Nanobody design against a carbonic anhydrase from an FCB group bacterium

Target carbonic anhydrase: MIQAGTVVQSNVEPYHHFIALTSPNAADEVLFVTCSDARHFPFEPVRLHEGDHPFVVKETALVLKRTRRVAVAKIASNIPLHFARRTPLDAAVLQRLQAEAKASGRLPPAWIDDLP

Starting nanobody (both chains numbered sequentially): QVQLQESGGGLVQPGGSLRLSCAASGLTDGILIMGWFRQAPGKEREFVAMIRWAGGSTDYADSVKGRFTISRDNGKNTVYLQMDSLKPEDTAVYYCAAVERLPGSTDQLDFRLSWGQGTQVTVSS

Backbone model:
Amino acid sequence: MIQAGTVVQSNVEPYHHFIALTSPNAADEVLFVTCSDARHFPFEPVRLHEGDHPFVVKETALVLKRTRRVAVAKIASNIPLHFARRTPLDAAVLQRLQAEAKASGRLPPAWIDDLP
Amino acid sequence: QVQLQESGGGLVQPGGSLRLSCAASGLTDGILIMGWFRQAPGKEREFVAMIRWAGGSTDYADSVKGRFTISRDNGKNTVYLQMDSLKPEDTAVYYCAAVERLPGSTDQLDFRLSWGQGTQVTVSS
């Protein structure tokens, strides 16, 4: 099941982690966010730090400019071939990321409605 | 989109071996991963093995580790599944799958998954 807080990692270089920032909307889509080394994205305001998730071994940016609405079926059908499933985010971490993304002004206004 | 054709299925006794092949044709330049899945009657399709096109690294389902080997042909877009020490529980339709990057894209989320039509493997006395 793909839900808010789902974490996957690509099995293809670059081996980025992706987060479902939302649960599925009425069109069965989630906001799917790339996670990348924060040094490459100094102006992305939403970050993960060590302790937030086992994959986070250094300051990590949510690359909001590359966020996409992605069909749940596309993500799910590619596990485990294109995507490896990882432990979901803790609820507190997820809620923080959602609040920060919403406040950031970096997402299209139409997508803000997908956030709680 | 790539076209995938499986071959090599059949009937084999427990403890026997089979080698499946999957030939990819069409626009094959974008292949990133090829792999095998299987589906037994009344069960969901399950992962068996994959090989990454870059570097050739492989992954296997726990149920087949040590018995099955995925490999690829040098210079061809063909993958193989060598299945040794076959058990009745390996009985299934085996499907080849490929992940390919969409032409002209550098976005990691611009990919598609293609399937073959399947080949039957039956392990029975």
């Amino acid at each position: 099941m793909i839900q808010a807080g789902t974490v996957v990692q690509s099995n293809v270089e670059p081996y980025h982690h992706f987060i479902a920032l939302t649960s599925p909307n009425a069109a069965d889509e989630v906001l799917f966010v790339t996670c990348s080394d924060a040094r490459h994205f100094p102006f992305e305001p939403v970050r993960l730090h060590e302790g937030d998730h086992p994959f986070v071994v250094k300051e990590t940016a949510l690359v909001l400019k590359r966020t996409r609405r992605v069909a749940v079926a596309k993500i799910a059908s590619n596990i485990p071939l294109h995507f490896a499933r990882r432990t979901p985010l803790d609820a507190a971490v997820l809620q923080r990321l959602q609040a920060e993304a919403k406040a950031s002004g970096r997402l299209p206004p139409a997508w803000i409605d997908d956030l709680p | 989109q790539v076209q995938l054709q499986e071959s090599g299925g059949g009937l084999v006794q427990p403890g026997g071996s089979l080698r499946l092949s999957c030939a990819a044709s069409g626009l094959t330049d974008g292949i990133l991963i090829m792999g095998w899945f299987r589906q037994a009657p009344g069960k969901e399709r399950e992962f068996v093995a994959m090989i990454r096109w870059a570097g050739g690294s492989t992954d296997y389902a726990d149920s087949v580790k040590g018995r099955f080997t995925i490999s690829r042909d040098n210079g061809k877009n063909t993958v193989y599944l060598q299945m040794d020490s076959l058990k009745p529980e390996d009985t299934a339709v085996y499907y080849c799958a490929a992940v390919e990057r969409l032409p002209g894209s550098t976005d990691q989320l611009d990919f598609r998954l293609s399937w073959g039509q399947g080949t039957q493997v039956t392990v029975s006395s």

All structures and binding effects below were inferred by computation, not observed in experiments.

Variant 1. The change was F111Q in the binder's CDR3, where phenylalanine had packed against target K74, N78, H82 and F83. In short, it likely bound far worse than the parent, the starting nanobody. No reliable bound structure emerged, suggesting that a polar amide could not replace the ring's nonpolar surface.

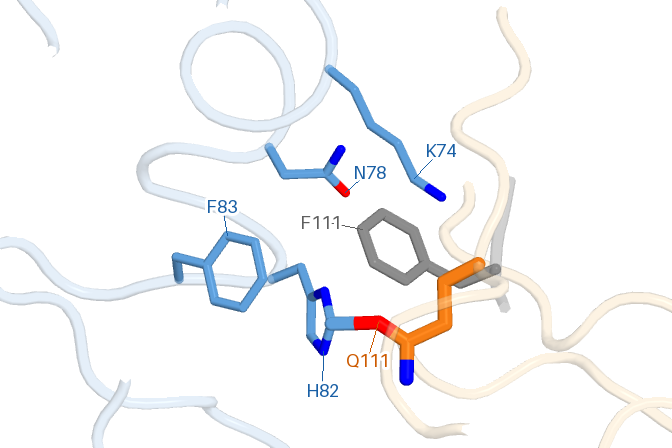
F111Q beside target K74, N78, H82 and F83, with the old side chain gray, the new one orange and target residues blue. Each close-up shows one of several predicted models, with close polar atoms joined by dashes; the discussion ignores those that don't recur across predictions.

Variant 2. A97V and F111R came together in CDR3. A97 had grazed target L81, while F111 had lain against K74, N78, H82 and F83. The pair was predicted to loosen binding. V97 packed against L81, but R111 kept only H82, and binder L109 lost target F18. Losing the ring was a plausible cause, though neither change was isolated.

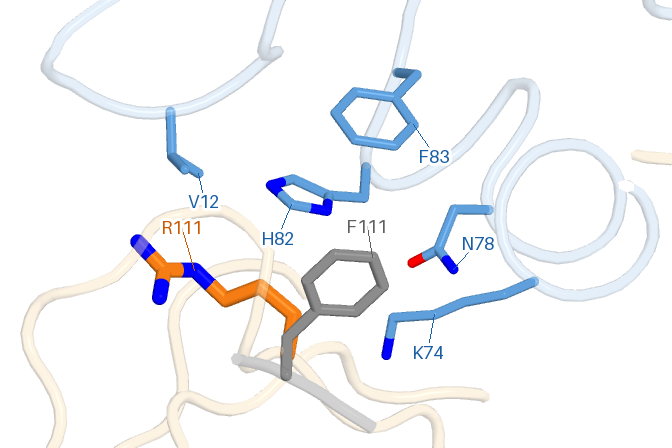
F111R with target V12, K74, N78, H82 and F83.

Variant 3. L113I altered a CDR3 leucine resting on target N78, in a helix. The predicted result was a setback. Isoleucine still touched N78, so the contacts did not explain the loss.

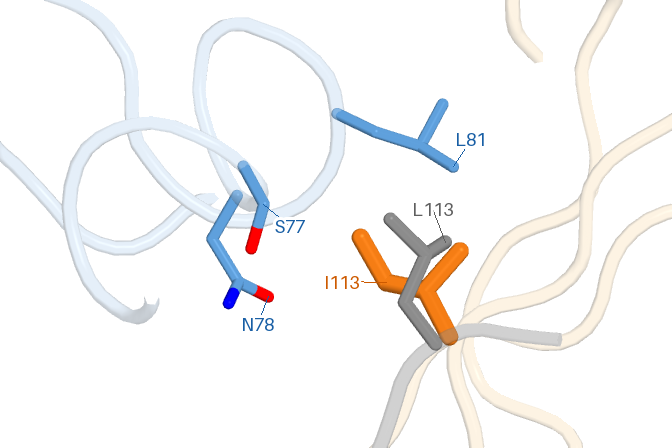
L113I with target S77, N78 and L81.

Variant 4. L109F replaced a CDR3 leucine that packed against target F18, F32 and R68 and hydrogen-bonded to K74 through its backbone. The expected effect on affinity was detrimental. The ring kept those contacts and added F83, but binder F111 lost K74, N78 and F83. The extra bulk may have fitted poorly.

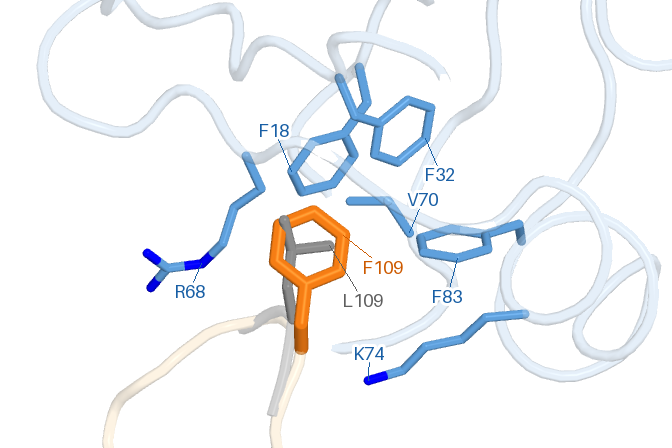
L109F with target F18, F32, R68, V70, K74 and F83.

Variant 5. F111P put proline in place of the ring contacting target K74, N78, H82 and F83. Against the parent, predicted binding was far worse, and the complex could not be modelled with confidence. Proline probably offered too little surface and also constrained the backbone.

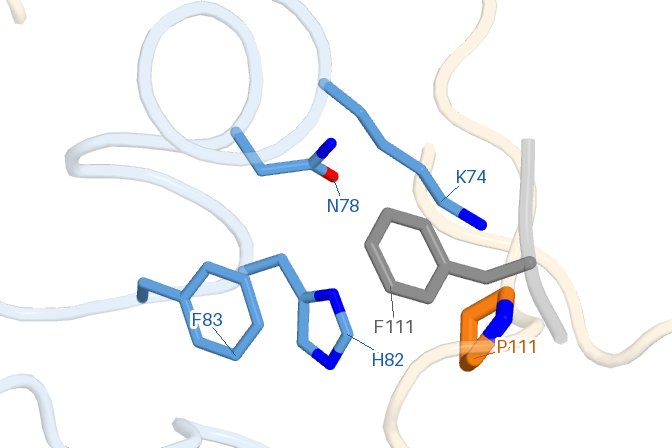
F111P with target K74, N78, H82 and F83.

Variant 6. D110Y replaced a CDR3 aspartate salt-bridged to target R68. In brief, binding was likely worse. Tyrosine found no stable partner, binder L109 lost its hydrogen bond to target K74, and binder F111 left K74 and N78. The charge pair may have held this stretch of loop in place.

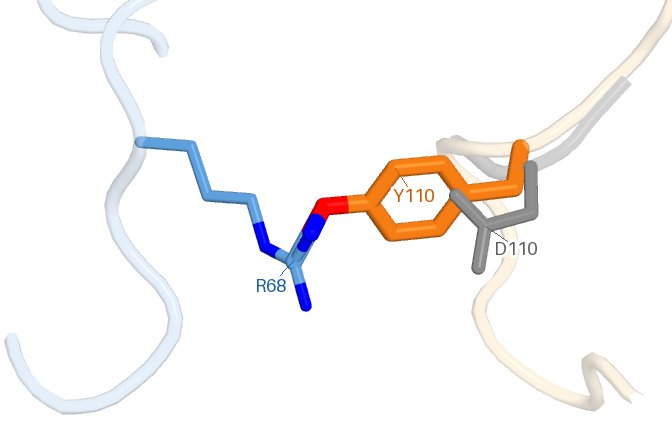
D110Y with target R68.

Variant 7. L109Y exchanged the leucine lying against target F18, F32 and R68 for tyrosine. Built into the parent, it greatly loosened modelled binding. Tyrosine added contact with V70 and a hydrogen bond to the F32 backbone, while binder Q108 lost its bond to target H16. The new contacts apparently could not repay the cost of fitting a large ring here.

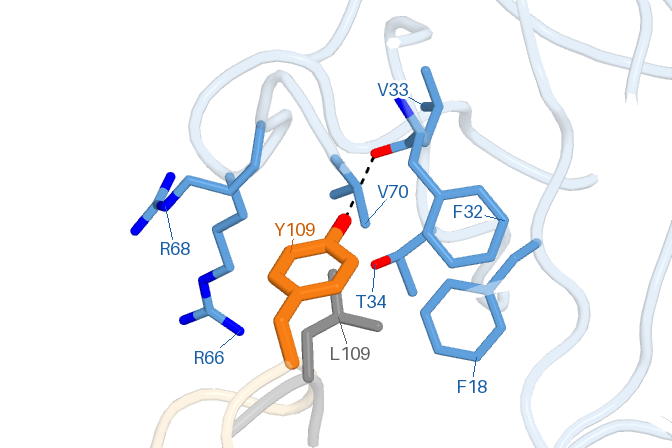
L109Y with target F18, F32, R68, V70 and nearby residues.

Variant 8. Q108E altered a CDR3 glutamine that hydrogen-bonded to target S10, H16 and the V12 backbone and packed against P14 and F18. The prediction was an improvement, and this variant became the parent. Glutamate kept only the H16 bond and F18 packing, so added contacts were not the explanation. Its charge may have suited the histidine.

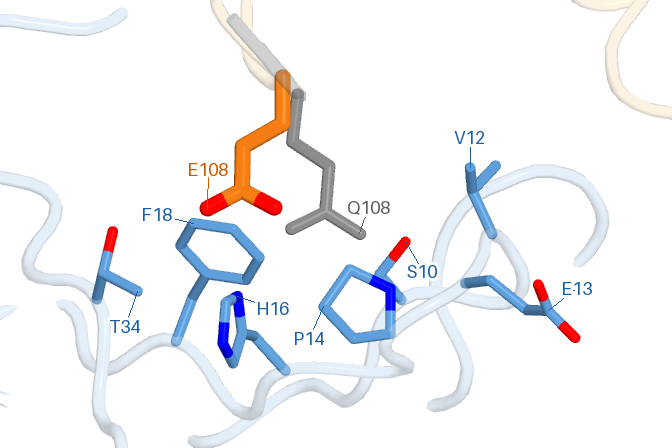
Q108E with target S10, V12, P14, H16 and F18.

Variant 9. L109A shortened the side chain that met target F18, F32 and R68. The expected effect on affinity was strongly detrimental. Alanine only grazed K74, probably leaving the hydrophobic space beside the target's strands unfilled.

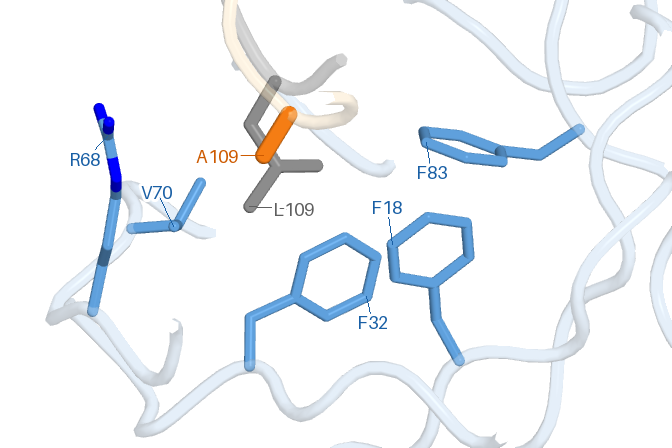
L109A with target F18, F32, R68, V70 and F83.

Variant 10. L109F was tried again, now beside E108, replacing the leucine on target F18, F32 and R68. Computed binding was worse than the parent's. The ring again added F83, but this time binder F111 kept its contacts, so its displacement could not explain both results. Leucine's size and shape seemed simply to fit better.

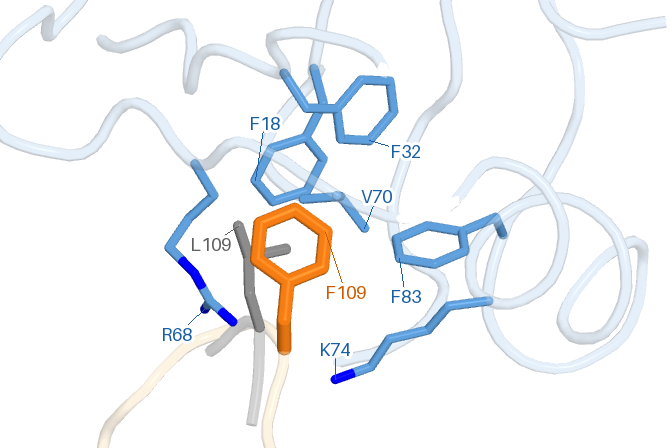
L109F with target F18, F32, R68, V70, K74 and F83.

Variant 11. A54R in CDR2 came with E100W in CDR3. A54 had brushed target E13, and E100 had made no lasting contact. In short, binding was likely better, and both changes passed into the parent. R54 still only brushed E13 and W100 had no steady partner, but binder F111 gained a backbone hydrogen bond to target K74. Attraction to E13 or a shift in CDR3 may have helped, but neither change could be credited alone.

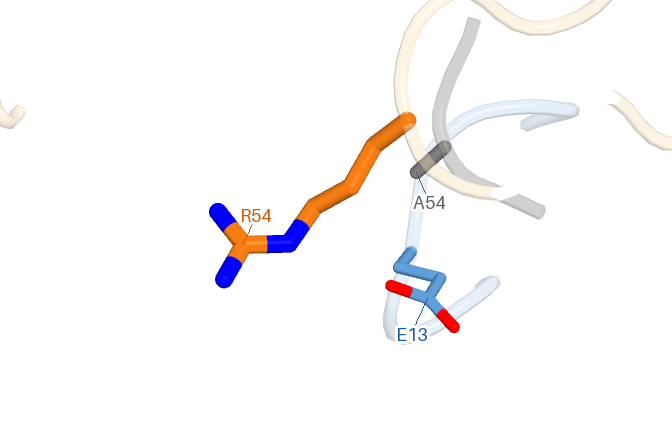
A54R with target E13.

Variant 12. R52K replaced a CDR2 arginine that packed against target N11 and hydrogen-bonded to its side chain and backbone. The change loosened predicted binding. Lysine kept the packing without the bonds, binder M50 lost N11, and binder F111 lost its bond to target K74. Arginine's branched hydrogen-bond donors evidently supplied something that charge alone did not.

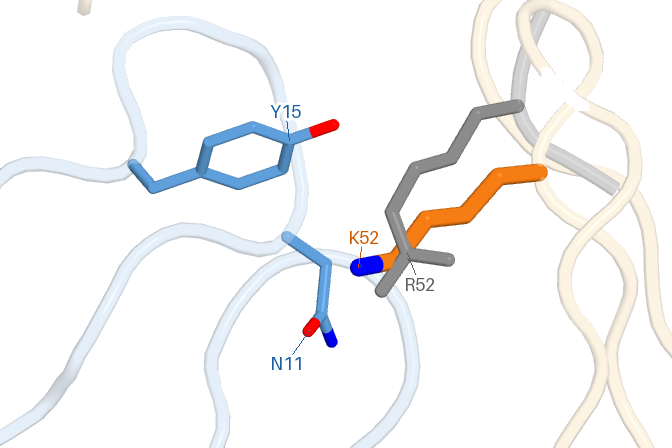
R52K with target N11 and Y15.

Variant 13. A97L enlarged the CDR3 alanine at the edge of target L81. It amounted to a predicted setback. Leucine packed against L81, and binder R54 gained a salt bridge with target E13. These gains did not explain the result, though hidden crowding might have.

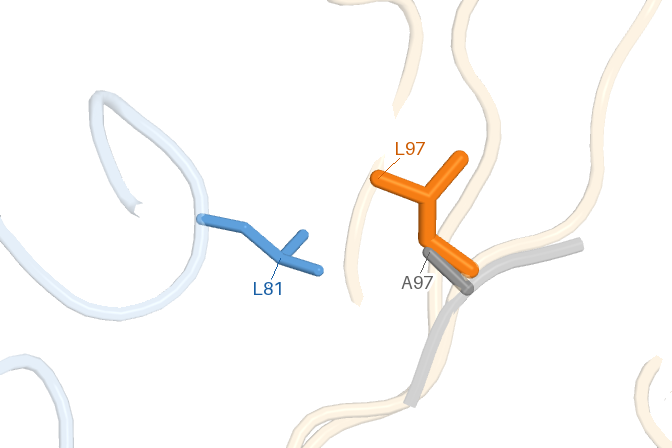
A97L with target L81.

Variant 14. G35Y replaced a CDR1 glycine in light contact with target L81. The expected effect on affinity was severely detrimental. Tyrosine packed against L81 and hydrogen-bonded to its backbone, but binder I33, F47 and M50 lost target L81, P80 and N11, respectively. The ring probably wedged the surfaces apart.

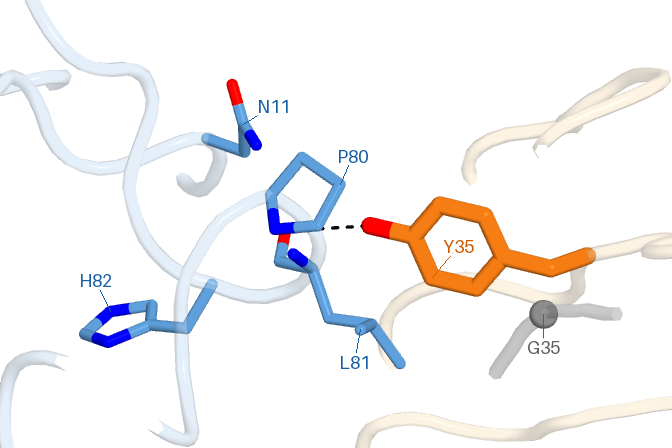
G35Y with target N11, P80, L81 and H82.

Variant 15. E108Q reversed the earlier change, removing the glutamate that hydrogen-bonded to target H16 and packed against H16 and F18. Relative to the parent, computed binding was worse. Glutamine bonded to S10, H16 and the P14 backbone, again suggesting that charge mattered more here than extra hydrogen bonds.

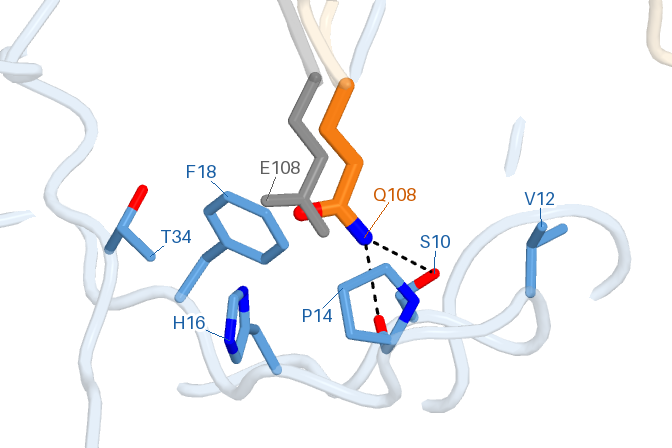
E108Q with target S10, P14, H16 and F18.

Variant 16. V99T altered a CDR3 valine packed against target L81 and H82. In brief, binding was likely better, and this variant became the parent. Threonine kept both contacts and added a hydrogen bond to H82, although binder L113 lost target S77. Being close to valine in shape, it probably supplied a hydroxyl without disturbing the fit.

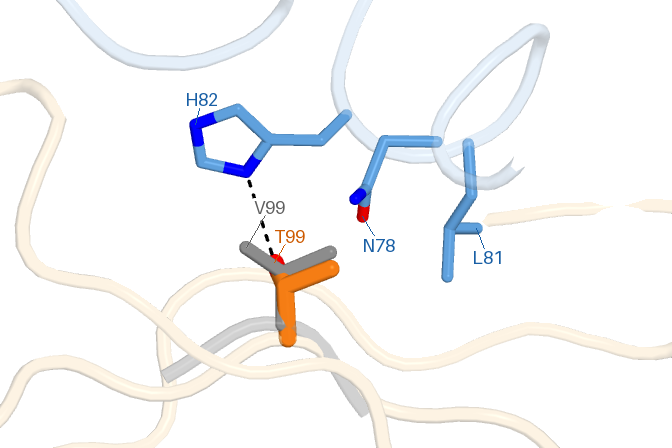
V99T with target N78, L81 and H82.

Variant 17. F111L replaced the ring on target K74, N78, H82 and F83 with a smaller hydrophobic group. The change was predicted to weaken binding. Leucine kept all but K74, and binder L113 regained target S77. However, binder L32 lost target V12, and the T99 bond to target H82 and D110 bridge to target R68 disappeared. The full ring seemed to support the surrounding interface.

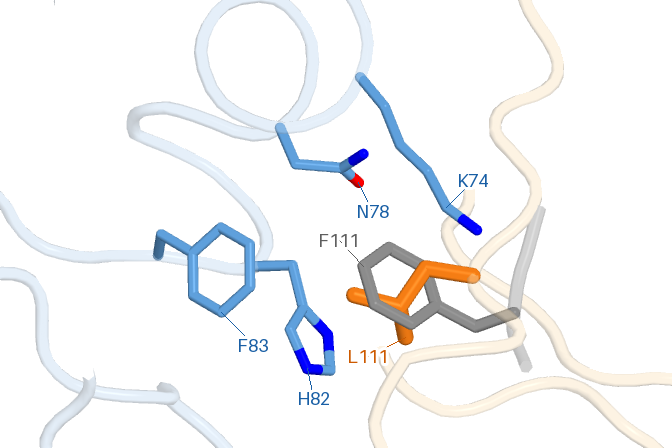
F111L with target K74, N78, H82 and F83.

Variant 18. L32V in CDR1 was paired with T99L. L32 had touched target V12, while T99 had packed against L81 and H82 and hydrogen-bonded to H82. The prediction was a large setback. V32 still touched V12, but L99 kept only its packing on H82. Binder F111 gained target V12 as binder I33 lost it, and the D110 salt bridge and F111 backbone bond vanished. Leucine may have been too large at 99, but the changes were not separated.

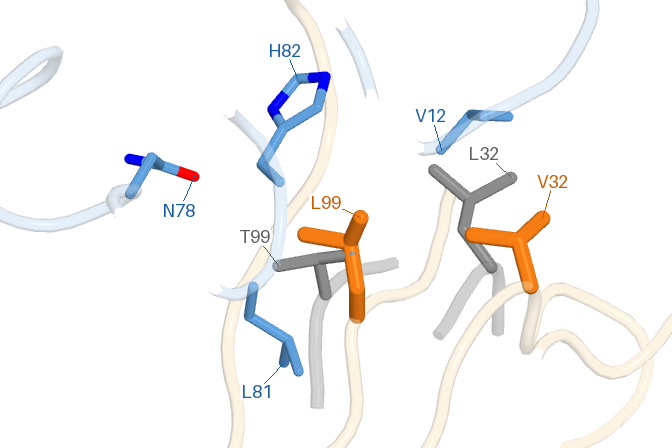
T99L and L32V with target V12, N78, L81 and H82.

The best design was variant 16, carrying A54R, V99T, E100W and Q108E. Its complex was modelled with confidence, and it was predicted to bind far better than the starting nanobody.

Final sequence: QVQLQESGGGLVQPGGSLRLSCAASGLTDGILIMGWFRQAPGKEREFVAMIRWRGGSTDYADSVKGRFTISRDNGKNTVYLQMDSLKPEDTAVYYCAATWRLPGSTDELDFRLSWGQGTQVTVSS

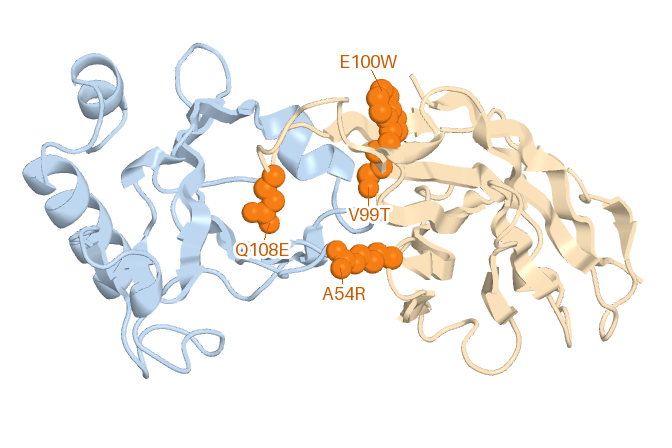
The final complex, with the target pale blue, the binder pale orange and side chains that differ from the start as orange spheres.

The predictions favored an interface carried largely by CDR3, with phenylalanine at binder 111 against target K74, N78, H82 and F83, and leucine at 109 against F18, F32 and R68. Around this core, they favored glutamate at binder 108 for target H16, aspartate at 110 for R68, threonine at 99 for H82, and arginine at 52 for N11. R54 and W100 were supported only as a pair. Binder I33, F37, F47 and M50 covered target P80 and L81, and binder D107 paired with target R68, but these were never varied.

The predictions argued against bulk at binder 35 and 97, rings or alanine at 109, isoleucine at 113, and every replacement tried at 111. On this target, they favored side chains matched in size and chemistry over those that merely added contacts.